The target is a DUF1801 domain-containing protein from the Bacteroidota/Chlorobiota group.

Target sequence: MTILDQYLKTIPASHHELVQFLDSVITGAAPMLTSSLKWSNLTYGASKNACAIVTHKNHVNLQFFQGAHLNDPQSLLMGTGKDMRHIKYASVDEIDAEYVAILLHQAISR

Starting binder sequence: EEEDEEMKALLKSLIKSFFEEARELLEEARRDPGDDEESRRKERVAAKQASVAKRLAARFLRRYPGSPEAREVRRIVQEYARV

This is the structural model for those sequences.
């Protein structure tokens, strides 16, 4: 049983498709990252954390731990913390896989 | 320039990964049909991955038609068409 399968068991079935697709984008764009469950979130990292999938009742966030330092010309990153930002998703159709991959590439290059 | 080389590598990686995972999900859904909802989820995700991968491949081939990577991208698309 994969880490993704373990995470899916902890969240509502209504979000499984969205989370599965986000995982596919992350693993496709950054195959060097490994996943783990940290703070009950599906967290991706190598020497340090790069991003995490954070599931809420009505939406799923893709969280970037250093999001404030990424070049985000479409202004998709939200949040007011010092470093952490997120993108909020309610459906698979909202995900721009290429844009997410570009943001993630920046995150792992820092 | 260097940004184009990084973008080509990133797009090719994403295209290949999405097609490979779509194939795997479809194989899993067909091998274990006992859980109708899980099988349908795998099929829906695979279809979306393939759709996105096809659009990324078309964009790649328009942007970088003469690149060495374009040959591999065409091969990957044709391989998936047989799934």
């Amino acid at each position: 049983m994969t880490i993704l399968d373990q995470y899916l068991k902890t969240i509502p079935a209504s979000h499984h498709e969205l989370v599965q697709f986000l995982d596919s984008v992350i693993t496709g764009a950054a195959p060097m990252l490994t996943s783990s469950l940290k703070w009950s979130n599906l967290t991706y990292g190598a020497s340090k954390n790069a991003c995490a999938i954070v599931t809420h009742k009505n939406h799923v966030n893709l969280q970037f731990f250093q999001g404030a330092h990424l070049n985000d010309p479409q202004s998709l990153l939200m949040g007011t913390g010092k470093d952490m930002r997120h993108i909020k998703y309610a459906s698979v159709d909202e995900i721009d896989a290429e844009y997410v991959a570009i943001l993630l590439h920046q995150a792992i290059s820092r | 320039e260097e940004e184009d080389e990084e973008m080509k590598a990133l797009l090719k990686s994403l295209i290949k990964s999405f097609f490979e995972e779509a194939r795997e999900l479809l194989e899993e859904a067909r091998r274990d049909p006992g859980d109708d909802e899980e099988s349908r989820r795998k099929e829906r995700v695979a279809a979306k991955q393939a759709s996105v991968a096809k659009r990324l491949a078309a964009r790649f081939l328009r942007r970088y038609p003469g690149s060495p990577e374009a040959r591999e991208v065409r091969r990957i698309v044709q391989e998936y068409a047989r799934v």

Every structure and binding outcome here is a computed prediction, and none has been measured.

With R changed to S at position 44, is the binder predicted to hold onto the target as well as before? No, it holds on far less well. R44, in the binder's second helix, forms a salt bridge with the target's E17. Serine is too short and lacks the charge to replace it, which probably explains why the variant has no reliable bound structure.

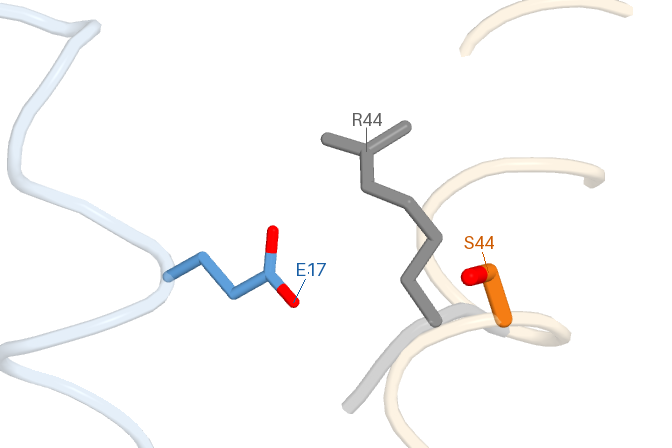
R to S at position 44 is overlaid on the earlier pose beside the target's E17, with the old side chain gray, the new one orange and target residues blue. In every panel, a dashed line is a polar contact in that particular model; the discussion ignores those that don't recur across predictions.

Is the variant with L to R at position 10 predicted to bind more strongly? No, it appears to bind much more weakly. In the binder's first helix, L10 rests against the target's A29, A101 and I102. Arginine brings a charge to this nonpolar patch, but with no dependable model of the complex, it is unclear why the swap fares so poorly in this particular design.

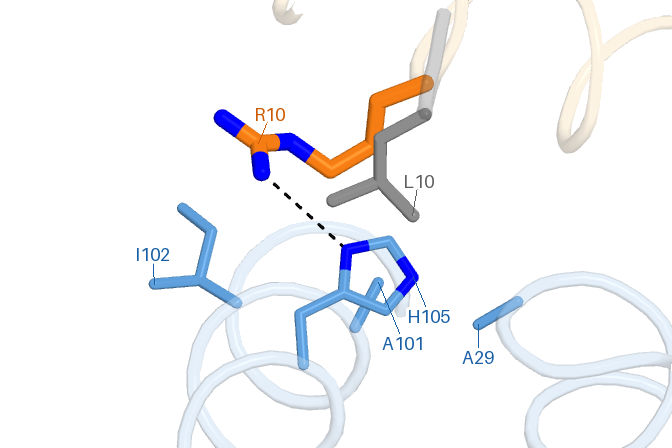
L to R at position 10 is shown with the target's A29, A101, I102 and H105.

Does S to L at position 17 improve predicted binding? No, it is a large regression, with no convincing placement on the target. The binder's S17, in the first helix, only grazes the target's G28. Glycine lets a neighboring helix come very close, so there may be little room for a bigger side chain.

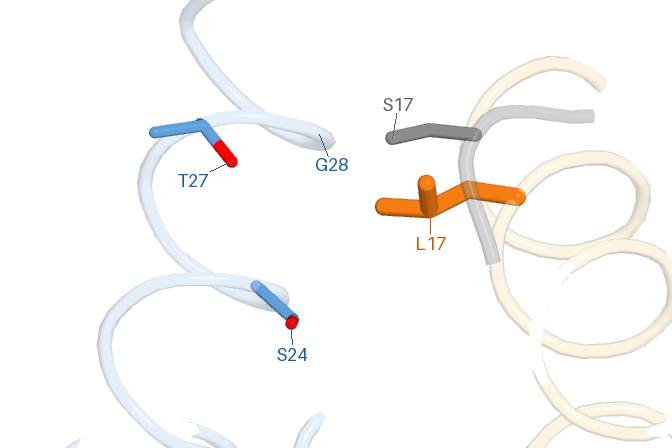
S to L at position 17 is shown with the target's S24, T27 and G28.

Does the variant with R to Y at position 44 retain, exceed or fall short of the running best's predicted binding? It falls far short, and its binding mode is unresolved. Tyrosine is long and can donate a hydrogen bond, but it cannot form arginine's salt bridge with the target's E17. Since small and large neutral residues both lose here, positive charge is probably what matters.

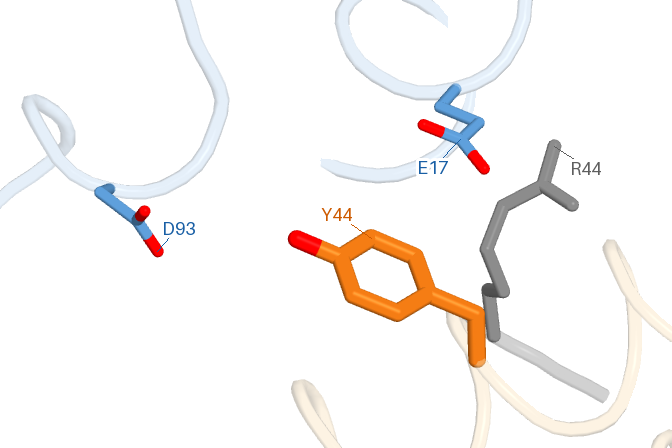
R to Y at position 44 is shown with the target's E17 and D93.

With L to D at position 11 and R to E at position 41, is the binder expected to keep its grip? No, its hold is far weaker, and no trustworthy complex emerges. The binder's L11, in the first helix, leans on the target's E98, while its R41, in the second, lies against the target's E17. Each change puts an acid where it would face another acid, so repulsion is plausible, though the blame cannot be divided between them.

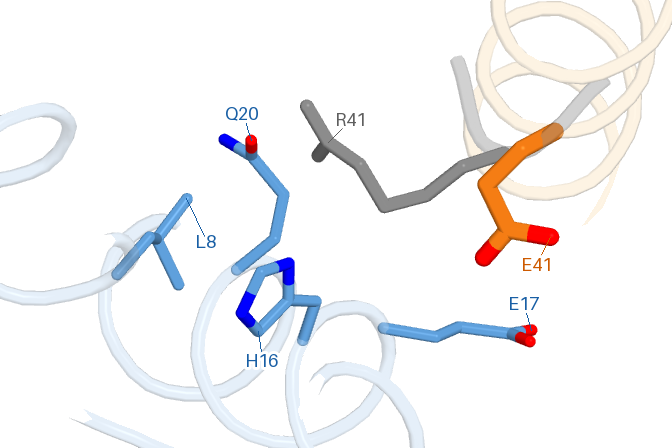
R to E at position 41 is overlaid on the earlier pose near the target's H16, E17 and Q20.

Is the variant with L to N at position 56 predicted to bind more tightly? No, it appears to bind more weakly. L56, in the binder's second helix, just brushes the target's E98. Asparagine hydrogen-bonds to the target's backbone at I95 and A97, and the binder shifts. Its M7 trades the target's I102 for E98 and A101, its L10 trades A101 for G28, and its S13 loses a hydrogen bond to the G28 backbone. The new bonds apparently do not make up for unseating the first helix.

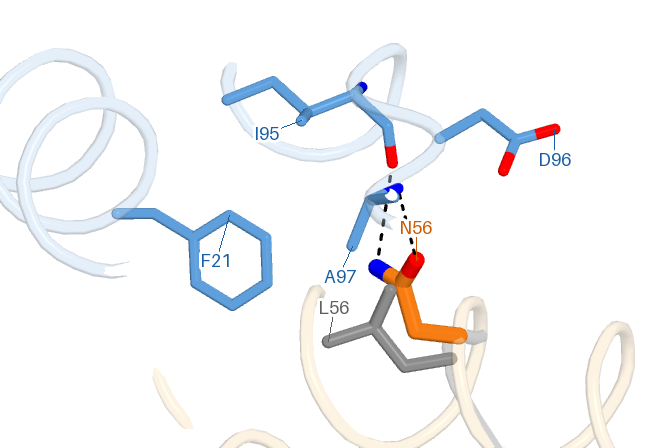
L to N at position 56 is shown with the target's F21, I95, D96 and A97, the old binder overlaid on the new pose.

Does R to K at position 63 represent an improvement in modelled binding? Yes, an improvement, and this variant becomes the running best. R63, in the binder's second helix, forms a salt bridge with the target's E98. Lysine keeps the charge but makes no lasting contact, and the binder's L14 also loses touch with the target's A29. These losses do not explain the gain, but they suggest that this salt bridge is dispensable, perhaps because the binder's R59 also pairs with E98.

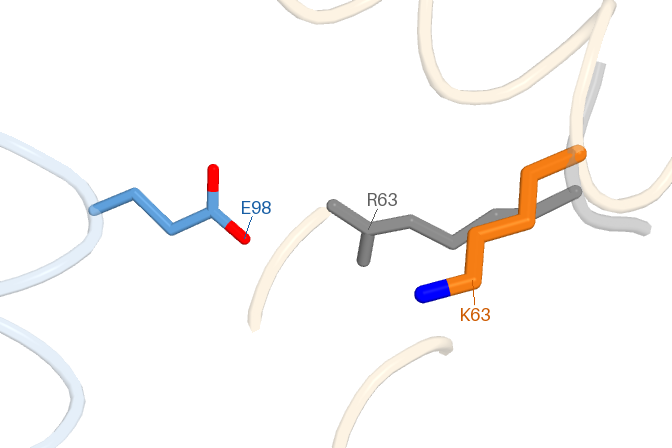
R to K at position 63 is shown with the target's E98.

How does F to L at position 18 compare with the running best in predicted binding? It exceeds it by a wide margin and is carried forward. F18, in the binder's first helix, presses against the target's F21, S24, V25 and A97, whereas leucine touches only S24. The binder's E21 also moves its hydrogen bond from the target's S24 to T27. One interpretation is that the rigid ring crowds the interface, and a smaller nonpolar side chain lets the helices settle better.

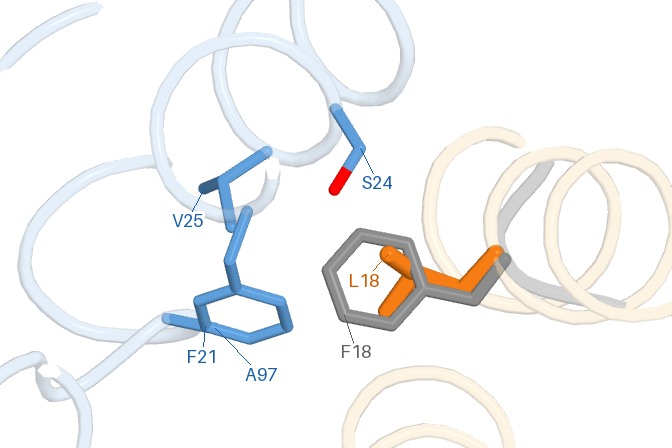
F to L at position 18 is shown with the target's F21, S24, V25 and A97.

With M to L at position 7 and R to L at position 59, does the modelled binder hold on as well as before? No, it holds on much less well, with no credible docked arrangement. The binder's M7, in the first helix, sits against the target's I102, and its R59, in the second, forms a salt bridge with the target's E98. Leucine preserves nonpolar character at 7 but removes the charge at 59. The lost salt bridge is the likelier cause, although the changes are not separated here.

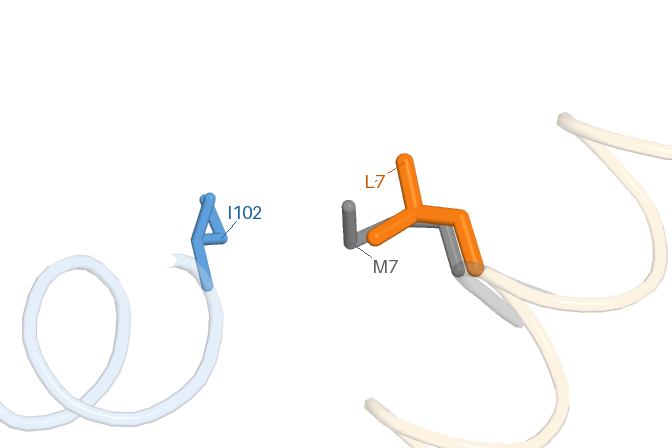
M to L at position 7 is overlaid on the earlier pose beside the target's I102.

Is the variant with L to R at position 10 and E to A at position 20 predicted to bind more strongly? Yes, it appears to, and both changes enter the running best. The binder's L10 by now lies against the target's A29, A101 and H105. Arginine keeps the packing on A29 and H105 and adds hydrogen bonds to H105 and the A29 backbone. Binder position 20 has no steady contact before or after. Elsewhere, the binder's M7 reaches the target's A101 and H105 and its L14 gains a backbone hydrogen bond with G28, while its S17 leaves G28 and its E21 lets go of T27.

Neither change can take the credit alone. The same arginine does badly in the starting design, so its effect seems to depend on what is present at binder positions 18, 20 or 63.

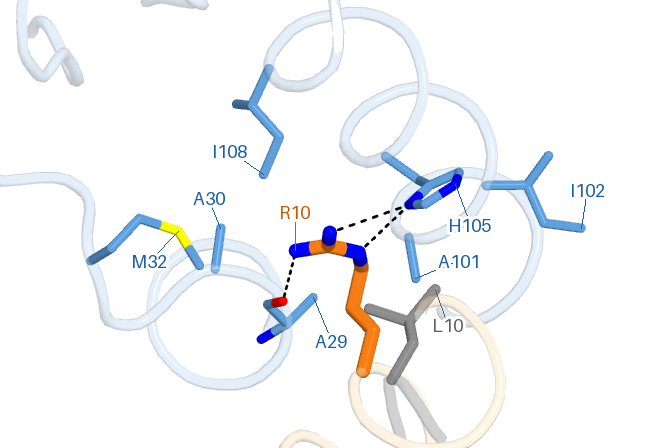
L to R at position 10 is shown with target residues including A29, A101 and H105.

Does R to I at position 10 improve computed binding? No, it is about the same, and the running best keeps arginine. Isoleucine still packs against the target's A29 and H105 but gives up arginine's hydrogen bonds. The binder's E6 and E21 gain hydrogen bonds to the target's H105 and T27, respectively, while its M7 slips off A101 and H105 and its R41 loses a bond to Q20. Packing at position 10 may therefore matter more than hydrogen bonding.

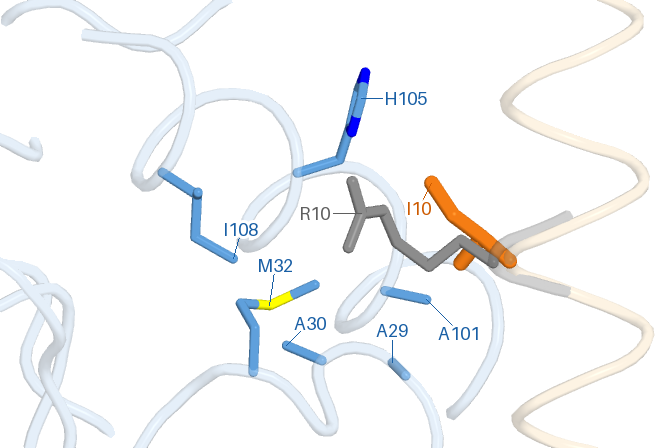
R to I at position 10 is shown with target residues including A29, A101 and H105.

Does the variant with S to T at position 17 match, surpass or trail the running best in predicted binding? It trails far behind. Where the binder's serine skims the target's G28, threonine packs against it, and the binder's E21 gains a hydrogen bond to the target's S24. In the second helix, however, R41 loses its packing on the target's H16 and E17, and V45 comes away from Q20. As with leucine, added bulk seems unwelcome, and even a methyl group may tilt the binder.

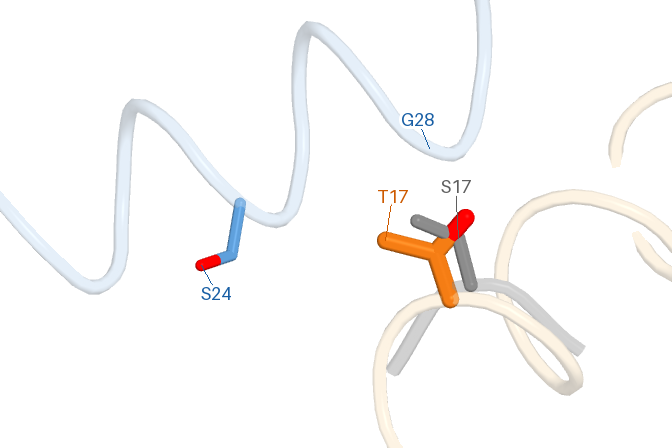
S to T at position 17 is shown with the target's S24 and G28.

After L to V at position 56, is the binder expected to hold the target as firmly? No, far less firmly, and it finds no well-defined position. In the running best, L56 packs against the target's E98. Valine is nonpolar too, but it is shorter and less favorable in a helix, so it may miss that contact or unsettle the binder's second helix.

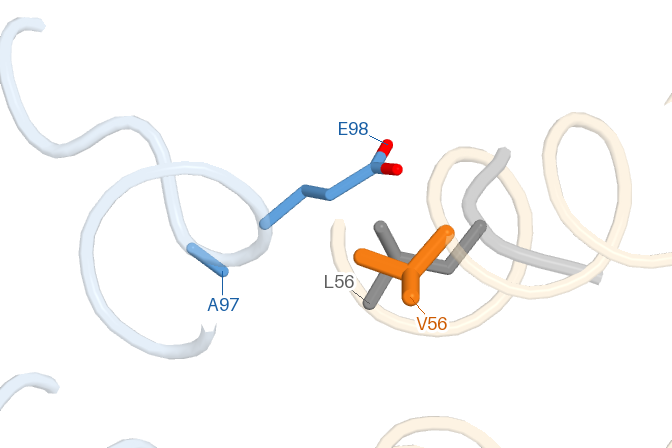
L to V at position 56 is overlaid on the earlier pose near the target's A97 and E98.

Is the variant with L to A at position 14 predicted to be a stronger binder? No, it appears much weaker, with no reliable complex. L14, in the binder's first helix, nestles among the target's V25, G28, A29 and A97. These small or nonpolar residues suit a protruding leucine, and alanine probably leaves a gap at the heart of the interface.

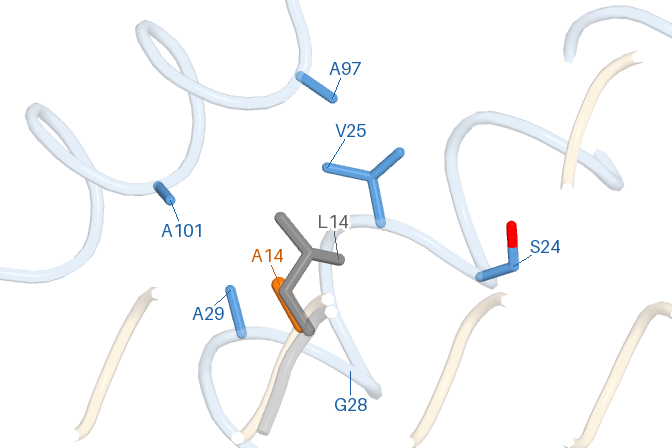
L to A at position 14 is overlaid on the earlier pose among target residues including V25, G28, A29 and A97.

Is M to L at position 7 an improvement in predicted binding? No, it is neither better nor worse, so methionine stays. The binder's M7 touches the target's A101, I102 and H105, and leucine keeps the contacts with I102 and H105. The binder's D4 gains a hydrogen bond to H105, while its L11 leaves the target's E98. This tolerance points toward position 59 as the problem in the earlier paired change, though that variant has a different background.

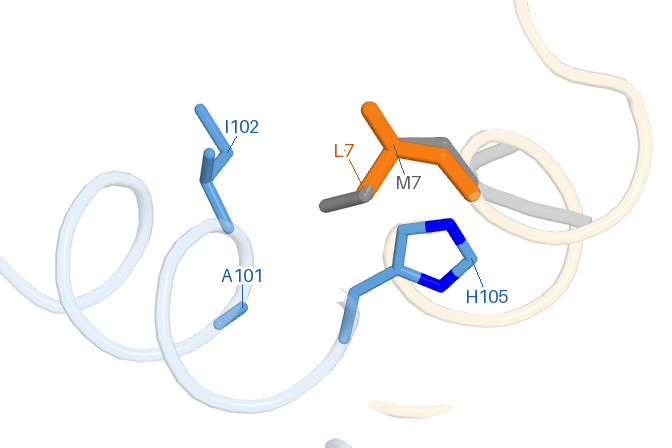
M to L at position 7 is shown with the target's A101, I102 and H105.

With E to K at position 3 and L to M at position 56, is the running best's predicted binding retained, exceeded or reduced? It is greatly reduced. Binder position 3, early in the first helix, only grazes the target's H105 either way, and methionine at 56 packs against the target's E98 as leucine does. Farther off, the binder's L18 and E21 stop packing on the target's S24, although E21 gains a hydrogen bond to it, and its R41 leaves H16. The local contacts do not explain the drop, and either change could be responsible.

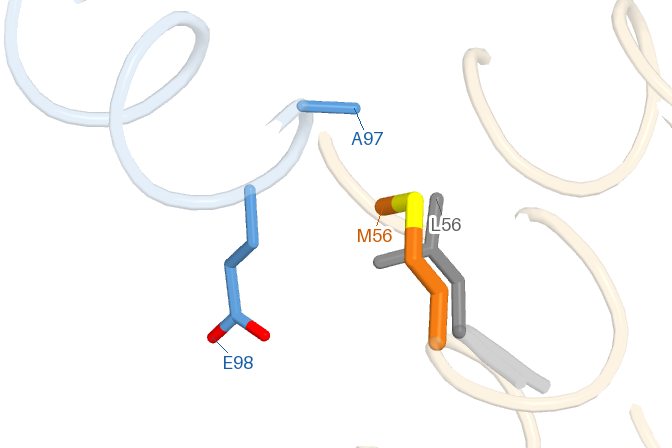
L to M at position 56 is shown with the target's A97 and E98.

With E to M at position 3 and R to Y at position 10, is the binder predicted to hold on as well as before? No, it holds on far less well, and its placement is uncertain. The binder's E3 hardly meets the target's H105, while its R10 packs against and hydrogen-bonds to both A29 and H105. A rigid ring may fit poorly there, but the change at position 3 could also be the cause.

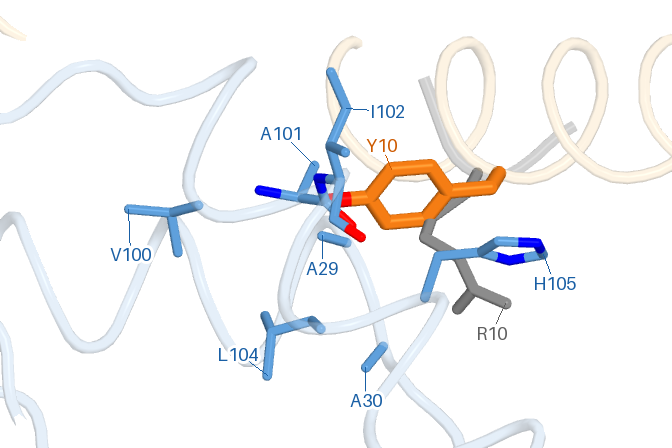
R to Y at position 10 is overlaid on the earlier pose near target residues including A29, A101 and H105.

Is the variant with R to M at position 10 predicted to bind more strongly? No, it appears comparable, and arginine stays. Methionine gives up the hydrogen bonds but packs against the target's A29, A101 and H105, while the binder's M7 loses contact with A101. As with isoleucine, nonpolar packing seems sufficient here.

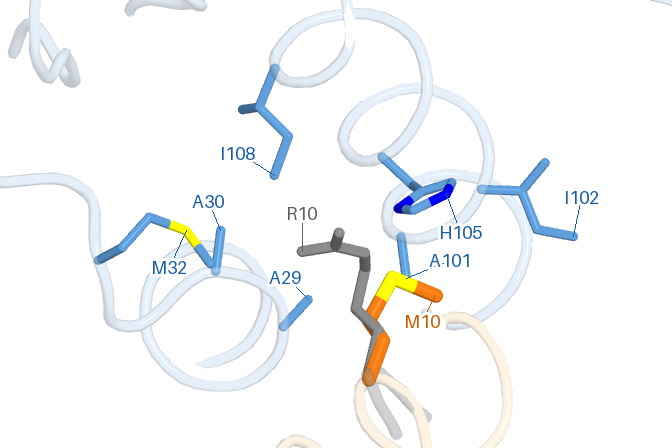
R to M at position 10 is shown with target residues including A29, A101 and H105.

The best design overall carries L to R at position 10, F to L at position 18, E to A at position 20 and R to K at position 63. It has a confidently modelled interface and is predicted to bind far better than the starting design.

Final binder sequence: EEEDEEMKARLKSLIKSLFAEARELLEEARRDPGDDEESRRKERVAAKQASVAKRLAARFLRKYPGSPEAREVRRIVQEYARV

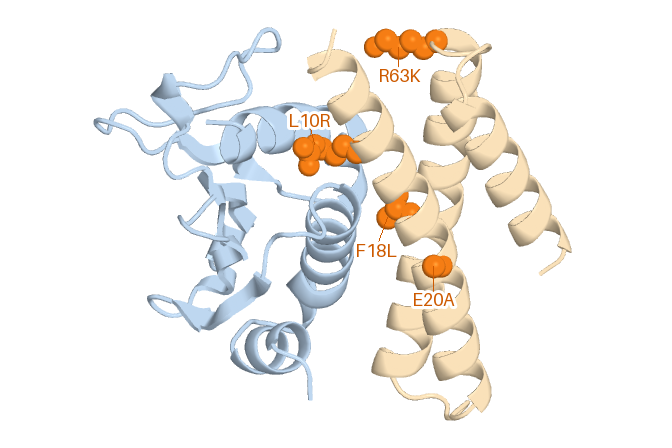
The final complex is shown with the target pale blue, the binder pale orange and the side chains that differ from the start as orange spheres.

What does this target want from a binder? Along the binder's first helix, the predictions favor nonpolar packing of carefully matched size. They favor leucine at 14, against the target's V25, G28, A29 and A97, along with a small serine at 17 and leucine over phenylalanine at 18. Near the target's H105 there is more freedom: binder position 7 accepts methionine or leucine, and position 10 accepts arginine, isoleucine or methionine once the other retained changes are present.

Along the second helix, the predictions favor positive charges facing the target's acids, most clearly R44 against E17. The evidence for the binder's R41 near E17, and for its R59 and L11 against E98, comes only from paired changes. At 63, lysine is favored despite losing a salt bridge, and at 56 no replacement tried matches leucine. The binder's K48, Q49 and V52 cover the target's F21, with K48 also pairing with D93, but these positions are untested.

The predictions argue against enlarging position 17, shrinking 14 or 56, removing the charge at 44 and, less certainly, placing acids opposite the target's E17 and E98. They also suggest that an added contact is worth little if it disturbs how the binder's helices sit on the target.